The target is a BFN domain-containing protein from the PVC group.

Target sequence: MKPDVLVMLKAMLPTPQGVGVFLSDGLKVIAIFVDPYVAAAITMFAQKVRKPRPLTHDLIAAILSGFGARAAKVVINDLRGDTFFAKVYLLQESELGRGIVEIDARPSDSIAMAIQQKCPIYVSAAVWDRAEDASWALKQAQERTGEDGPAAGGGQGEAG

Starting minibinder sequence: MRYLVFFFDGKKAGFLPFEELTDEEVDKLIEKYEKYDSDFAKVNVEAFRKAKEKGNPFVHVYKL

Predicted starting complex, target first:
Amino acid sequence: MKPDVLVMLKAMLPTPQGVGVFLSDGLKVIAIFVDPYVAAAITMFAQKVRKPRPLTHDLIAAILSGFGARAAKVVINDLRGDTFFAKVYLLQESELGRGIVEIDARPSDSIAMAIQQKCPIYVSAAVWDRAEDASWALKQAQERTGEDGPAAGGGQGEAG
Amino acid sequence: MRYLVFFFDGKKAGFLPFEELTDEEVDKLIEKYEKYDSDFAKVNVEAFRKAKEKGNPFVHVYKL
């Protein structure tokens, strides 16, 4: 049985399917498409900037803290067709001892919580092996947006 | 309504410049990008239109 793969947030970019969240183990990149609200949460937590608007995830973190709980890890643990699924593992401490609580969650919310609360993000080995490698797509998007100047190909002429 | 617009500029994750824009400023950007002949501009227009349709204040676009 292969171990879960530790991943890091590599990039976030707009696509026709939604905001692409790119996760990498250093060799392979996978993309998960998320709605813009959660993408904004991820971005603002990753940048540690003062938020112009409060986010639902801030409330969730405060509630968890009030019950003595925190996110210990998240795992993207299933891929059915083109849809990813995740679990958040909470560590809760109480008068009765310590417990682990496993919560089903959208991958996007799980990633946001992990970045906010600084816990590791894993992808199960089975999901990692089945997920398409998005390294090429990410490279093309980065080159086209002018990281070192115009990329080959791409848009014609400029207007306006 | 006001939008918080994140611009993908090819940098690493977590470092997206953003601006707060009014409805009118978003409309002007849609008009501007509709004139582009570019797949990235089409993604931008669709992102803004979906945000207006859904009432979502958060928009991610390419910096063009």

All structures and binding effects described here are predicted by computation, not measured in a laboratory.

## Trial 1: F8A

F8A trims a phenylalanine in the binder's first strand to a methyl group. The starting design cannot be placed reliably on the target, so F8 has no assignable contacts. Predicted affinity decreases, and the mutation is dropped. The variant's placement is also uncertain, leaving no structural explanation.

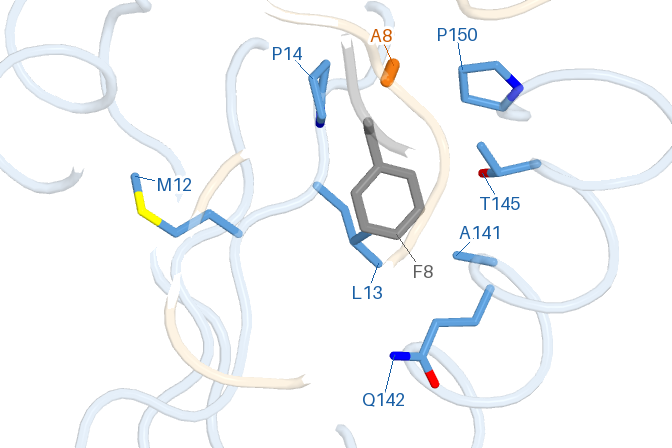
F8A near target L13, P14 and A141, with the old side chain gray, the new one orange and target residues blue. Throughout, dashed lines are the polar contacts of just the one model drawn; the description keeps to bonds found in a majority of the models.

## Trial 2: Y62W

Y62W enlarges an aromatic residue in the binder's fourth strand, again with no known contacts beforehand. Expected affinity is about the same, so Y62 stays. The tryptophan lies against target L13, P14, A141 and T145 and hydrogen-bonds to the P14 backbone. Plausible contacts alone do not guarantee a gain.

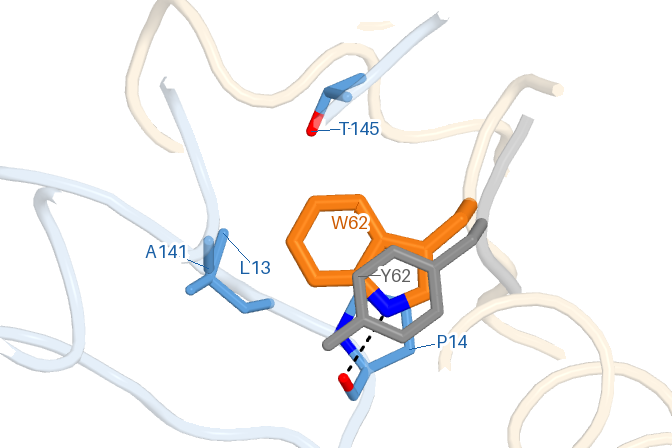
Y62W with target L13, P14, A141 and T145.

## Trial 3: G10V

G10V gives a branched side chain to a loop glycine of the still unplaced starting binder. Predicted affinity increases greatly, making this the best design so far. The binder now has a well-defined pose, with V10 against target T145. Valine may help by adding nonpolar contact, restricting a flexible loop, or both.

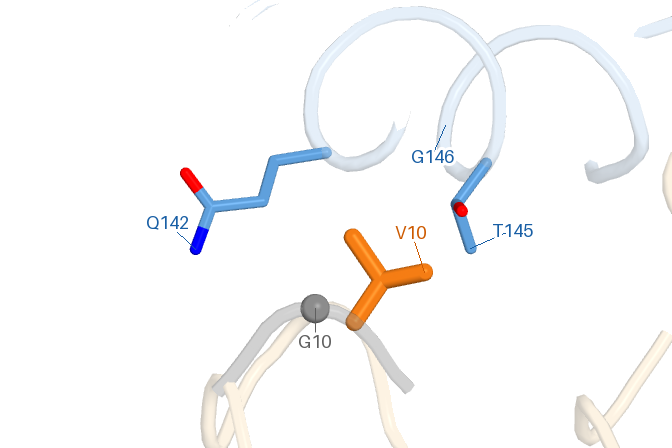
G10V with target Q142, T145 and G146.

## Trial 4: V43F, R49K, H60F

V43F and R49K alter the binder's second helix, where V43 touches target P14, T15 and P16 and R49 has no lasting contact. H60F replaces a fourth-strand histidine that rests on target V19, A39 and A40 and hydrogen-bonds to T43.

Predicted affinity hardly moves, and none is kept. Both phenylalanines retain the old packing, F43 adding target P150 and F60 adding target P36, while K49 stays free. Binder F18 also reaches target V49. The extra packing may offset the lost histidine hydrogen bond.

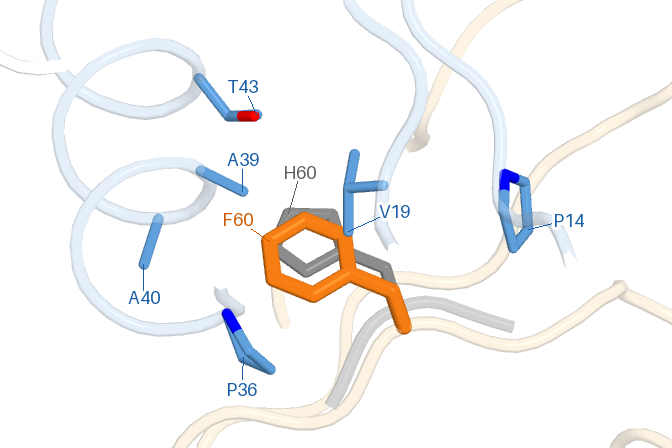
H60F with target V19, P36, A39, A40 and T43.

## Trial 5: F8V, V10F, S38Y

F8V shrinks a residue resting on target L13, V10F enlarges the one on target T145, and S38Y replaces a loop serine that grazes target D148. Together they are expected to reduce affinity sharply and are discarded. The binder no longer has a reliable placement, so contacts cannot show which mutation is responsible.

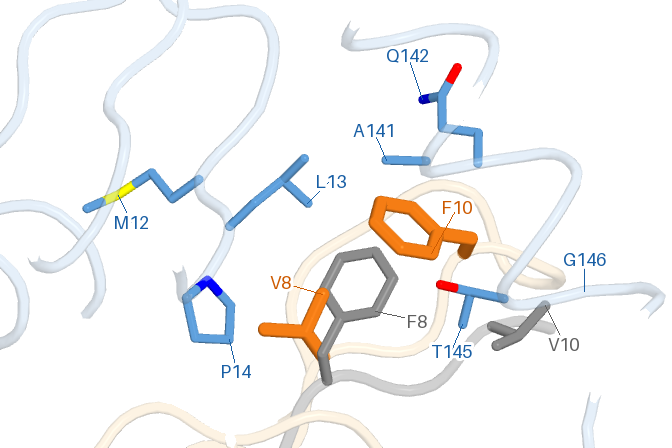
V10F and F8V with target L13, P14, Q142 and T145.

## Trial 6: G14E, F40K, N56Q

G14E changes a second-strand glycine with no regular target partner. F40K replaces a second-helix ring lying against target A141, R144, T145 and D148, and N56Q lengthens a loop residue on target P36.

Predicted affinity increases, and all three join V10 in the best design so far. K40 hydrogen-bonds to the backbone of target A141 and touches D148, Q56 still meets target P36, and E14 remains uninvolved. Lysine plausibly suits a backbone carbonyl and a nearby acid better than phenylalanine does, but the credit belongs to the group.

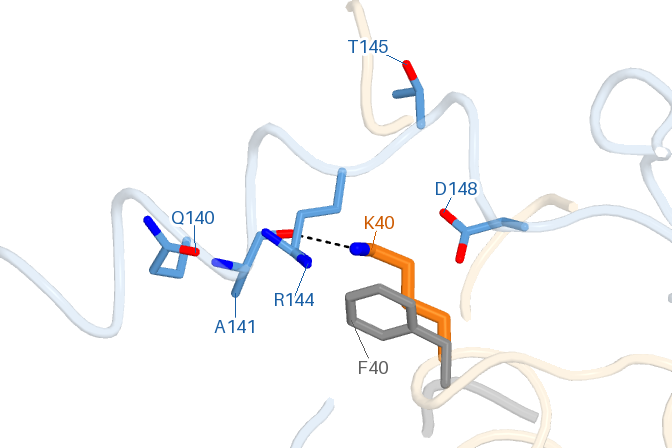
F40K with target A141, R144, T145 and D148.

## Trial 7: D37E

D37E lengthens an acidic loop residue that only brushes target E147, G149 and A151. No appreciable change in affinity is predicted, and D37 remains. The glutamate makes no persistent contact, suggesting that those glancing interactions contribute little.

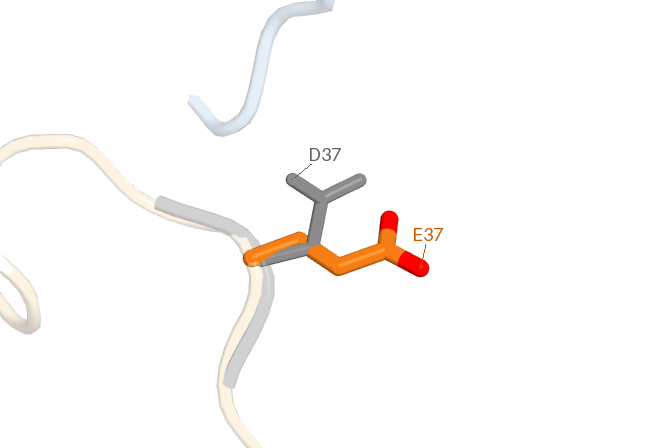
D37E, with the old binder laid onto the new pose and no target residue close enough to draw.

## Trial 8: V10Y, F15Q, K63V

V10Y enlarges the loop valine, now on target Q142 and T145. F15Q replaces a second-strand phenylalanine that packs against target M12, L13, P14 and T43 while its backbone hydrogen-bonds to Q47. K63V changes a loop residue with no stable contact.

Predicted affinity decreases steeply, so the set is rejected. Y10 meets target Q142, E143 and R144 and hydrogen-bonds to D148, and V63 stays free. Q15 keeps the backbone bond but loses all the ring's packing. A polar amide probably suits that largely nonpolar patch poorly, though the other mutations may contribute.

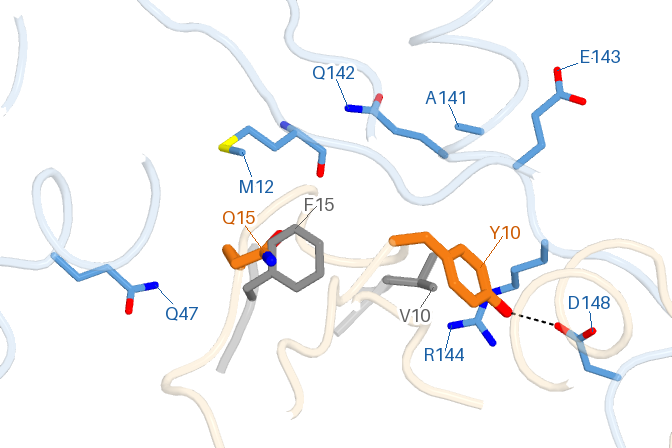
F15Q and V10Y with target M12, Q47, Q142, E143, R144 and D148.

## Trial 9: S38H

S38H replaces a loop serine that now touches and hydrogen-bonds to target D148. Computed affinity is essentially unchanged, and the serine is retained. H38 finds no steady partner, binder K40 and L64 lose target D148, and binder V10 loses target T145. These contacts appear dispensable.

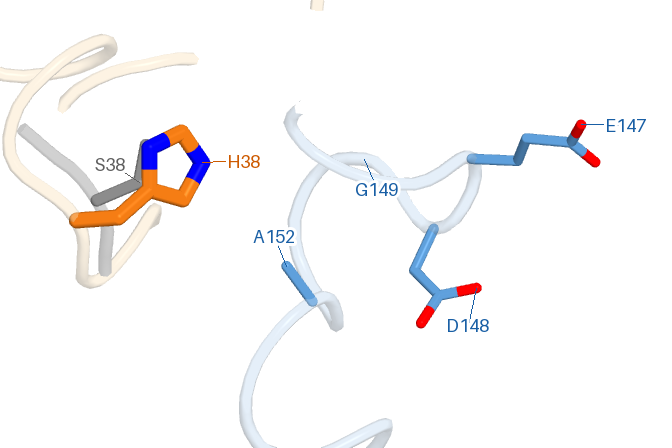
S38H with target E147, D148 and G149.

## Trial 10: F6L, Q56N, H60F

F6L shrinks a first-strand residue covering target A40, T43 and M44. Q56N shortens the glutamine on target P36, and H60F again replaces the histidine bonded to target T43.

The combination is expected to reduce affinity and is set aside. L6 only skims target T43, and N56 only skims target P36 and Y37, whereas F60 packs much as in trial 4. Since H60F was tolerated in that combination, the two shortened side chains are the likelier causes.

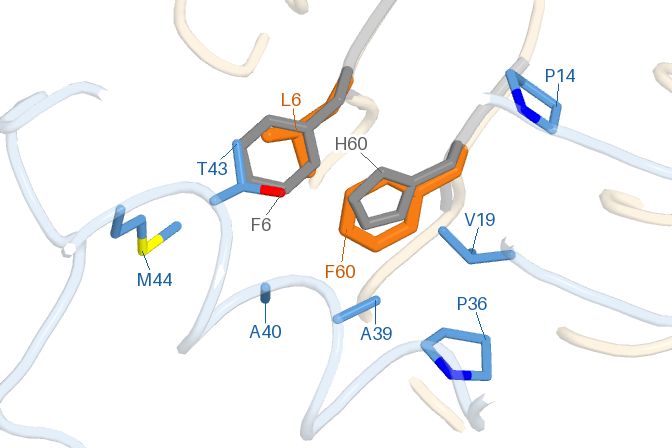
H60F and F6L with target V19, P36, A40, T43 and M44.

## Trial 11: F15E, Y36K, V43R

F15E puts a charge in place of the ring on target M12, L13, P14 and T43. Y36K replaces a loop tyrosine on target D148, G149 and P150, and V43R replaces the valine on target P14, T15 and P16.

A large decrease in affinity is predicted, and none is carried forward. The binder shifts. E15 trades its packing for a hydrogen bond to target T43, K36 has no steady contact, and R43 keeps only target P16. Charged side chains probably cover these proline-rich surfaces poorly, although their separate effects are unknown.

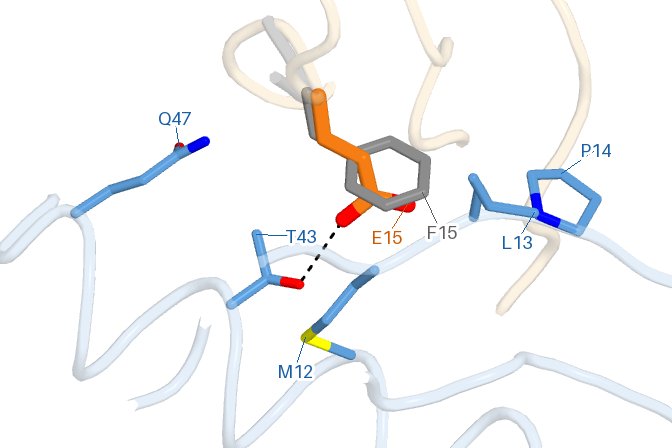
F15E with target M12, L13, P14, T43 and Q47.

## Trial 12: Q56R

Q56R exchanges the glutamine on target P36 for a longer, positively charged residue. Predicted affinity decreases, so Q56 stays. Arginine makes only marginal contact with the proline, as asparagine did in trial 10. Glutamine may simply fit this spot more closely.

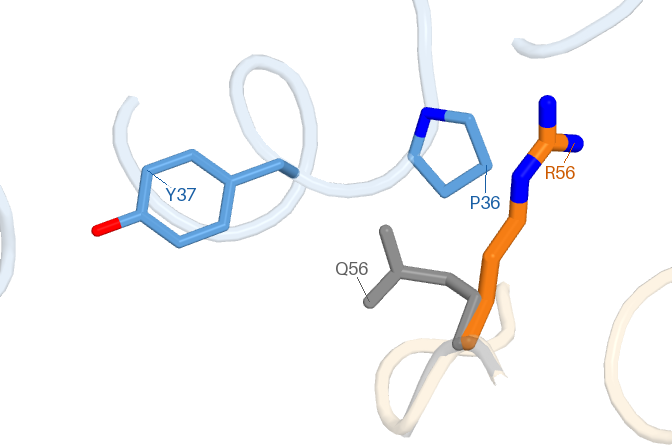
Q56R with target P36 and Y37.

## Trial 13: F15L, V43Y, Y62I

F15L, V43Y and Y62I change three binder residues that all touch target P14, with Y62 also hydrogen-bonding to its backbone. They are expected to reduce affinity greatly and are not kept.

L15 loses target L13, Y43 preserves the valine's contacts, and I62 scarcely reaches target P14 and cannot make the tyrosine's bond. Binder K40 and H60 lose hydrogen bonds too. Nonpolar character alone may not replace the two rings' size and shape, though neither change is isolated.

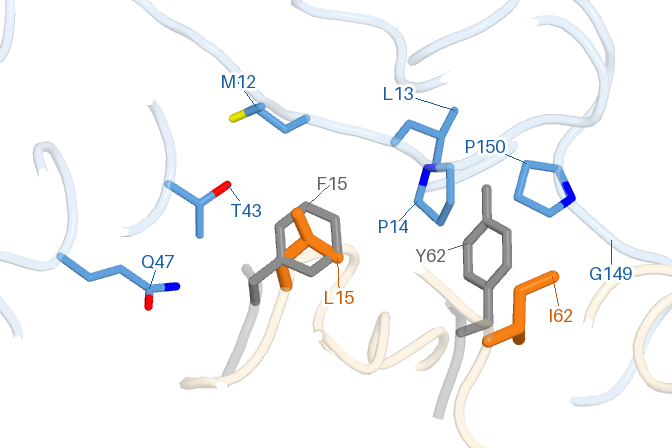
F15L and Y62I with target M12, L13, P14 and T43.

## Trial 14: F7I

F7I alters a first-strand residue with no sustained target contact. Predicted affinity decreases sharply, and F7 is retained. I7 does not engage the target either, but contacts rearrange elsewhere: binder F8 moves from target P14 to A11, and binder F15 loses target L13 and P14. F7 probably supports the fold that positions these residues.

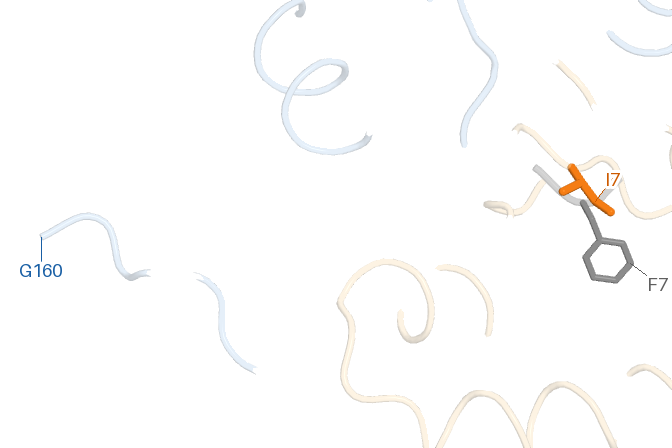
F7I with target G160.

## Trial 15: F15M, E46I, V61F

F15M puts a flexible chain in place of the ring on target M12, L13, P14 and T43. E46I changes a second-helix residue without steady contacts, and V61F enlarges a fourth-strand residue that grazes target P14.

Modelled affinity decreases greatly, so all three are dropped. M15 holds only target M12 and loses the backbone bond to Q47, while I46 and F61 merely brush target P16 and P14, respectively. Lost packing at binder position 15 is again a likely contributor.

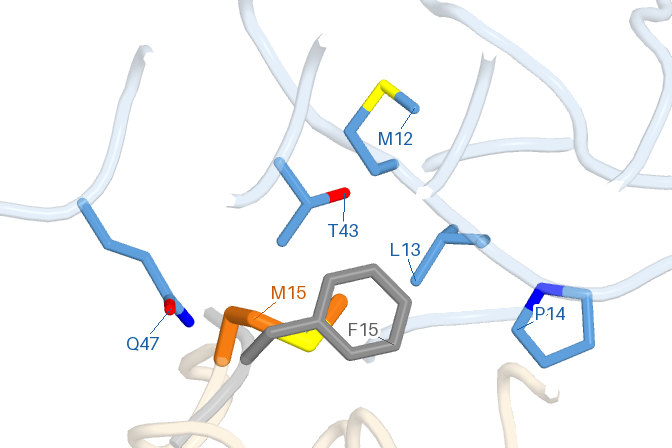
F15M with target M12, L13, P14, T43 and Q47.

## Trial 16: F8A

F8A returns, now in a binder whose F8 lies against target L13 and P14. This time it is expected to enhance affinity, and the variant becomes the best design so far.

A8 still touches target P14. Binder A13 gains packing against target L13 and a backbone-to-backbone hydrogen bond with M12, and the backbone of binder K11 bonds to target Q142. Some contacts disappear, including the bond from binder H60 to target T43. Removing the ring seems to let the binder's second strand pair with the target's strand. The contrast with trial 1 suggests that this benefit depends on mutations adopted since.

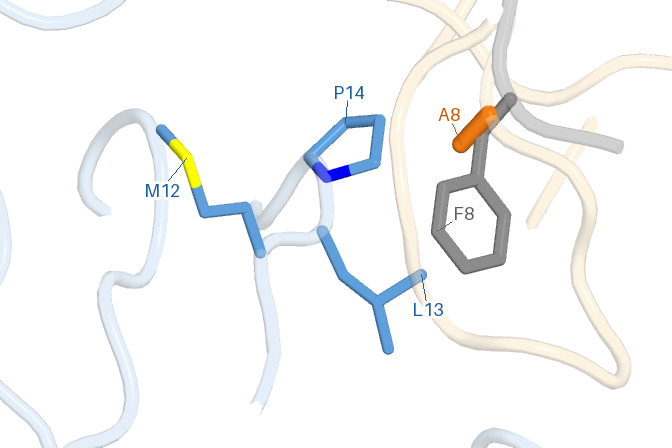
F8A with target M12, L13 and P14.

## Trial 17: F15A

F15A removes the ring that now covers target M12, L13, P14 and V19. Predicted affinity decreases steeply, and F15 stays. The binder shifts, A15 only grazes target Q47, and the new backbone bonds of binder K11 and A13 vanish. This single mutation supports what the combinations suggested: the phenylalanine probably anchors the interface.

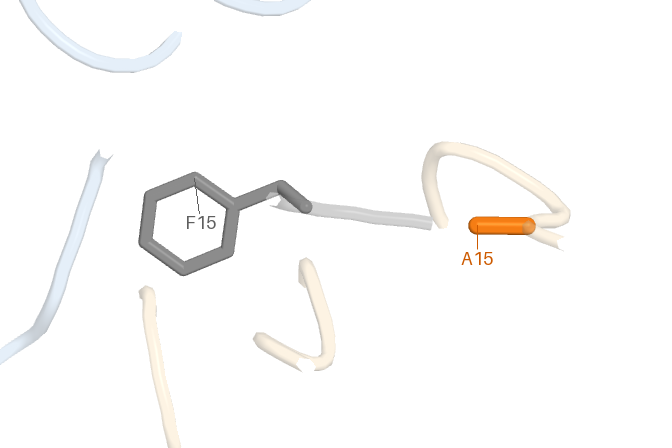
F15A, with the old binder laid onto the new pose and no target residue close enough to draw.

## Trial 18: V10N

V10N swaps the loop valine on target Q142 for a polar residue of similar size. It is expected to reduce affinity and is rejected. N10 makes only faint contact with target L13, A141 and Q142, and binder Y36 loses target P150. Valine's compact, nonpolar shape may seat the loop better.

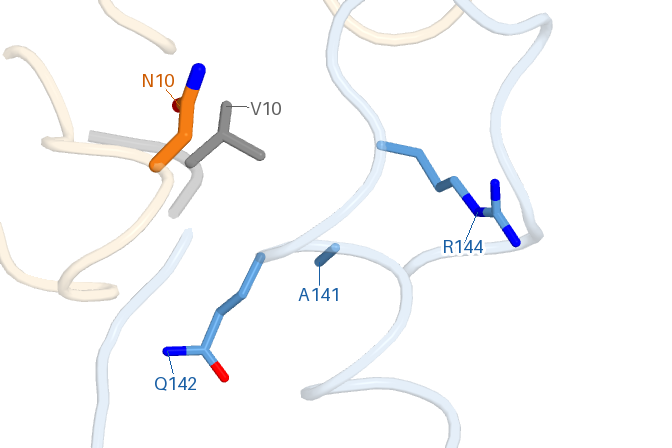
V10N with target A141, Q142 and R144.

## Trial 19: L16N, K35G, Y62M

L16N changes a loop residue that skims target Q47. K35G removes a first-helix side chain resting on target P150, and Y62M replaces the tyrosine that packs against and hydrogen-bonds to target P14.

Predicted affinity decreases, leaving the best design so far unchanged. N16 still skims target Q47, G35 loses its packing but keeps a backbone bond to target A151, and M62 touches target P14 without bonding. The missing hydroxyl or a helix loosened by glycine could each contribute.

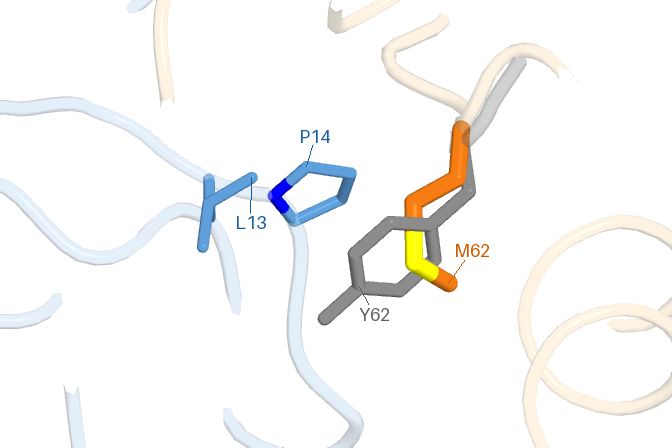
Y62M with target L13 and P14.

## What the predictions favor

The best design overall is the variant from trial 16, carrying F8A, G10V, G14E, F40K and N56Q. Its interface is modelled with confidence, and its predicted affinity is far above that of the start.

Final sequence: MRYLVFFADVKKAEFLPFEELTDEEVDKLIEKYEKYDSDKAKVNVEAFRKAKEKGQPFVHVYKL

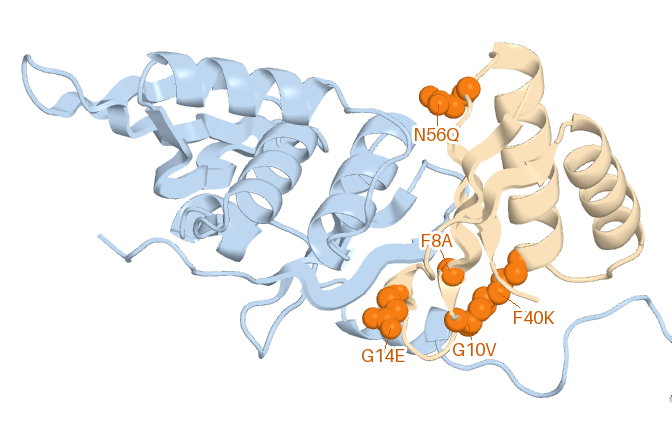
The whole final complex, with the target pale blue, the binder pale orange and side chains that differ from the start as orange spheres.

Above all, the predictions favor close coverage of target M12 through P16. That means phenylalanine at binder position 15, a residue at 62 that can both pack and donate a hydrogen bond, such as tyrosine, and a nonpolar residue at 43. With the other retained mutations present, alanine at 8 appears to leave room for backbone pairing, while F7 seems to support the interface indirectly.

Along the target helix from P36 to M44, the favored binder presents aromatic F6 and F58, a ring at 60 and glutamine at 56. Near target A141 and Q142, it places a compact valine at 10 and a hydrogen-bonding lysine at 40, although the lysine's own contribution is never isolated.

The predictions argue against replacing binder F15 or F7, placing glycine or asparagine at 10, or placing arginine at 56. Bulky rings at 10 are also suspect, though tried only in combinations. Contacts from binder positions 37 and 38 to the target loop around D148 appear to matter little.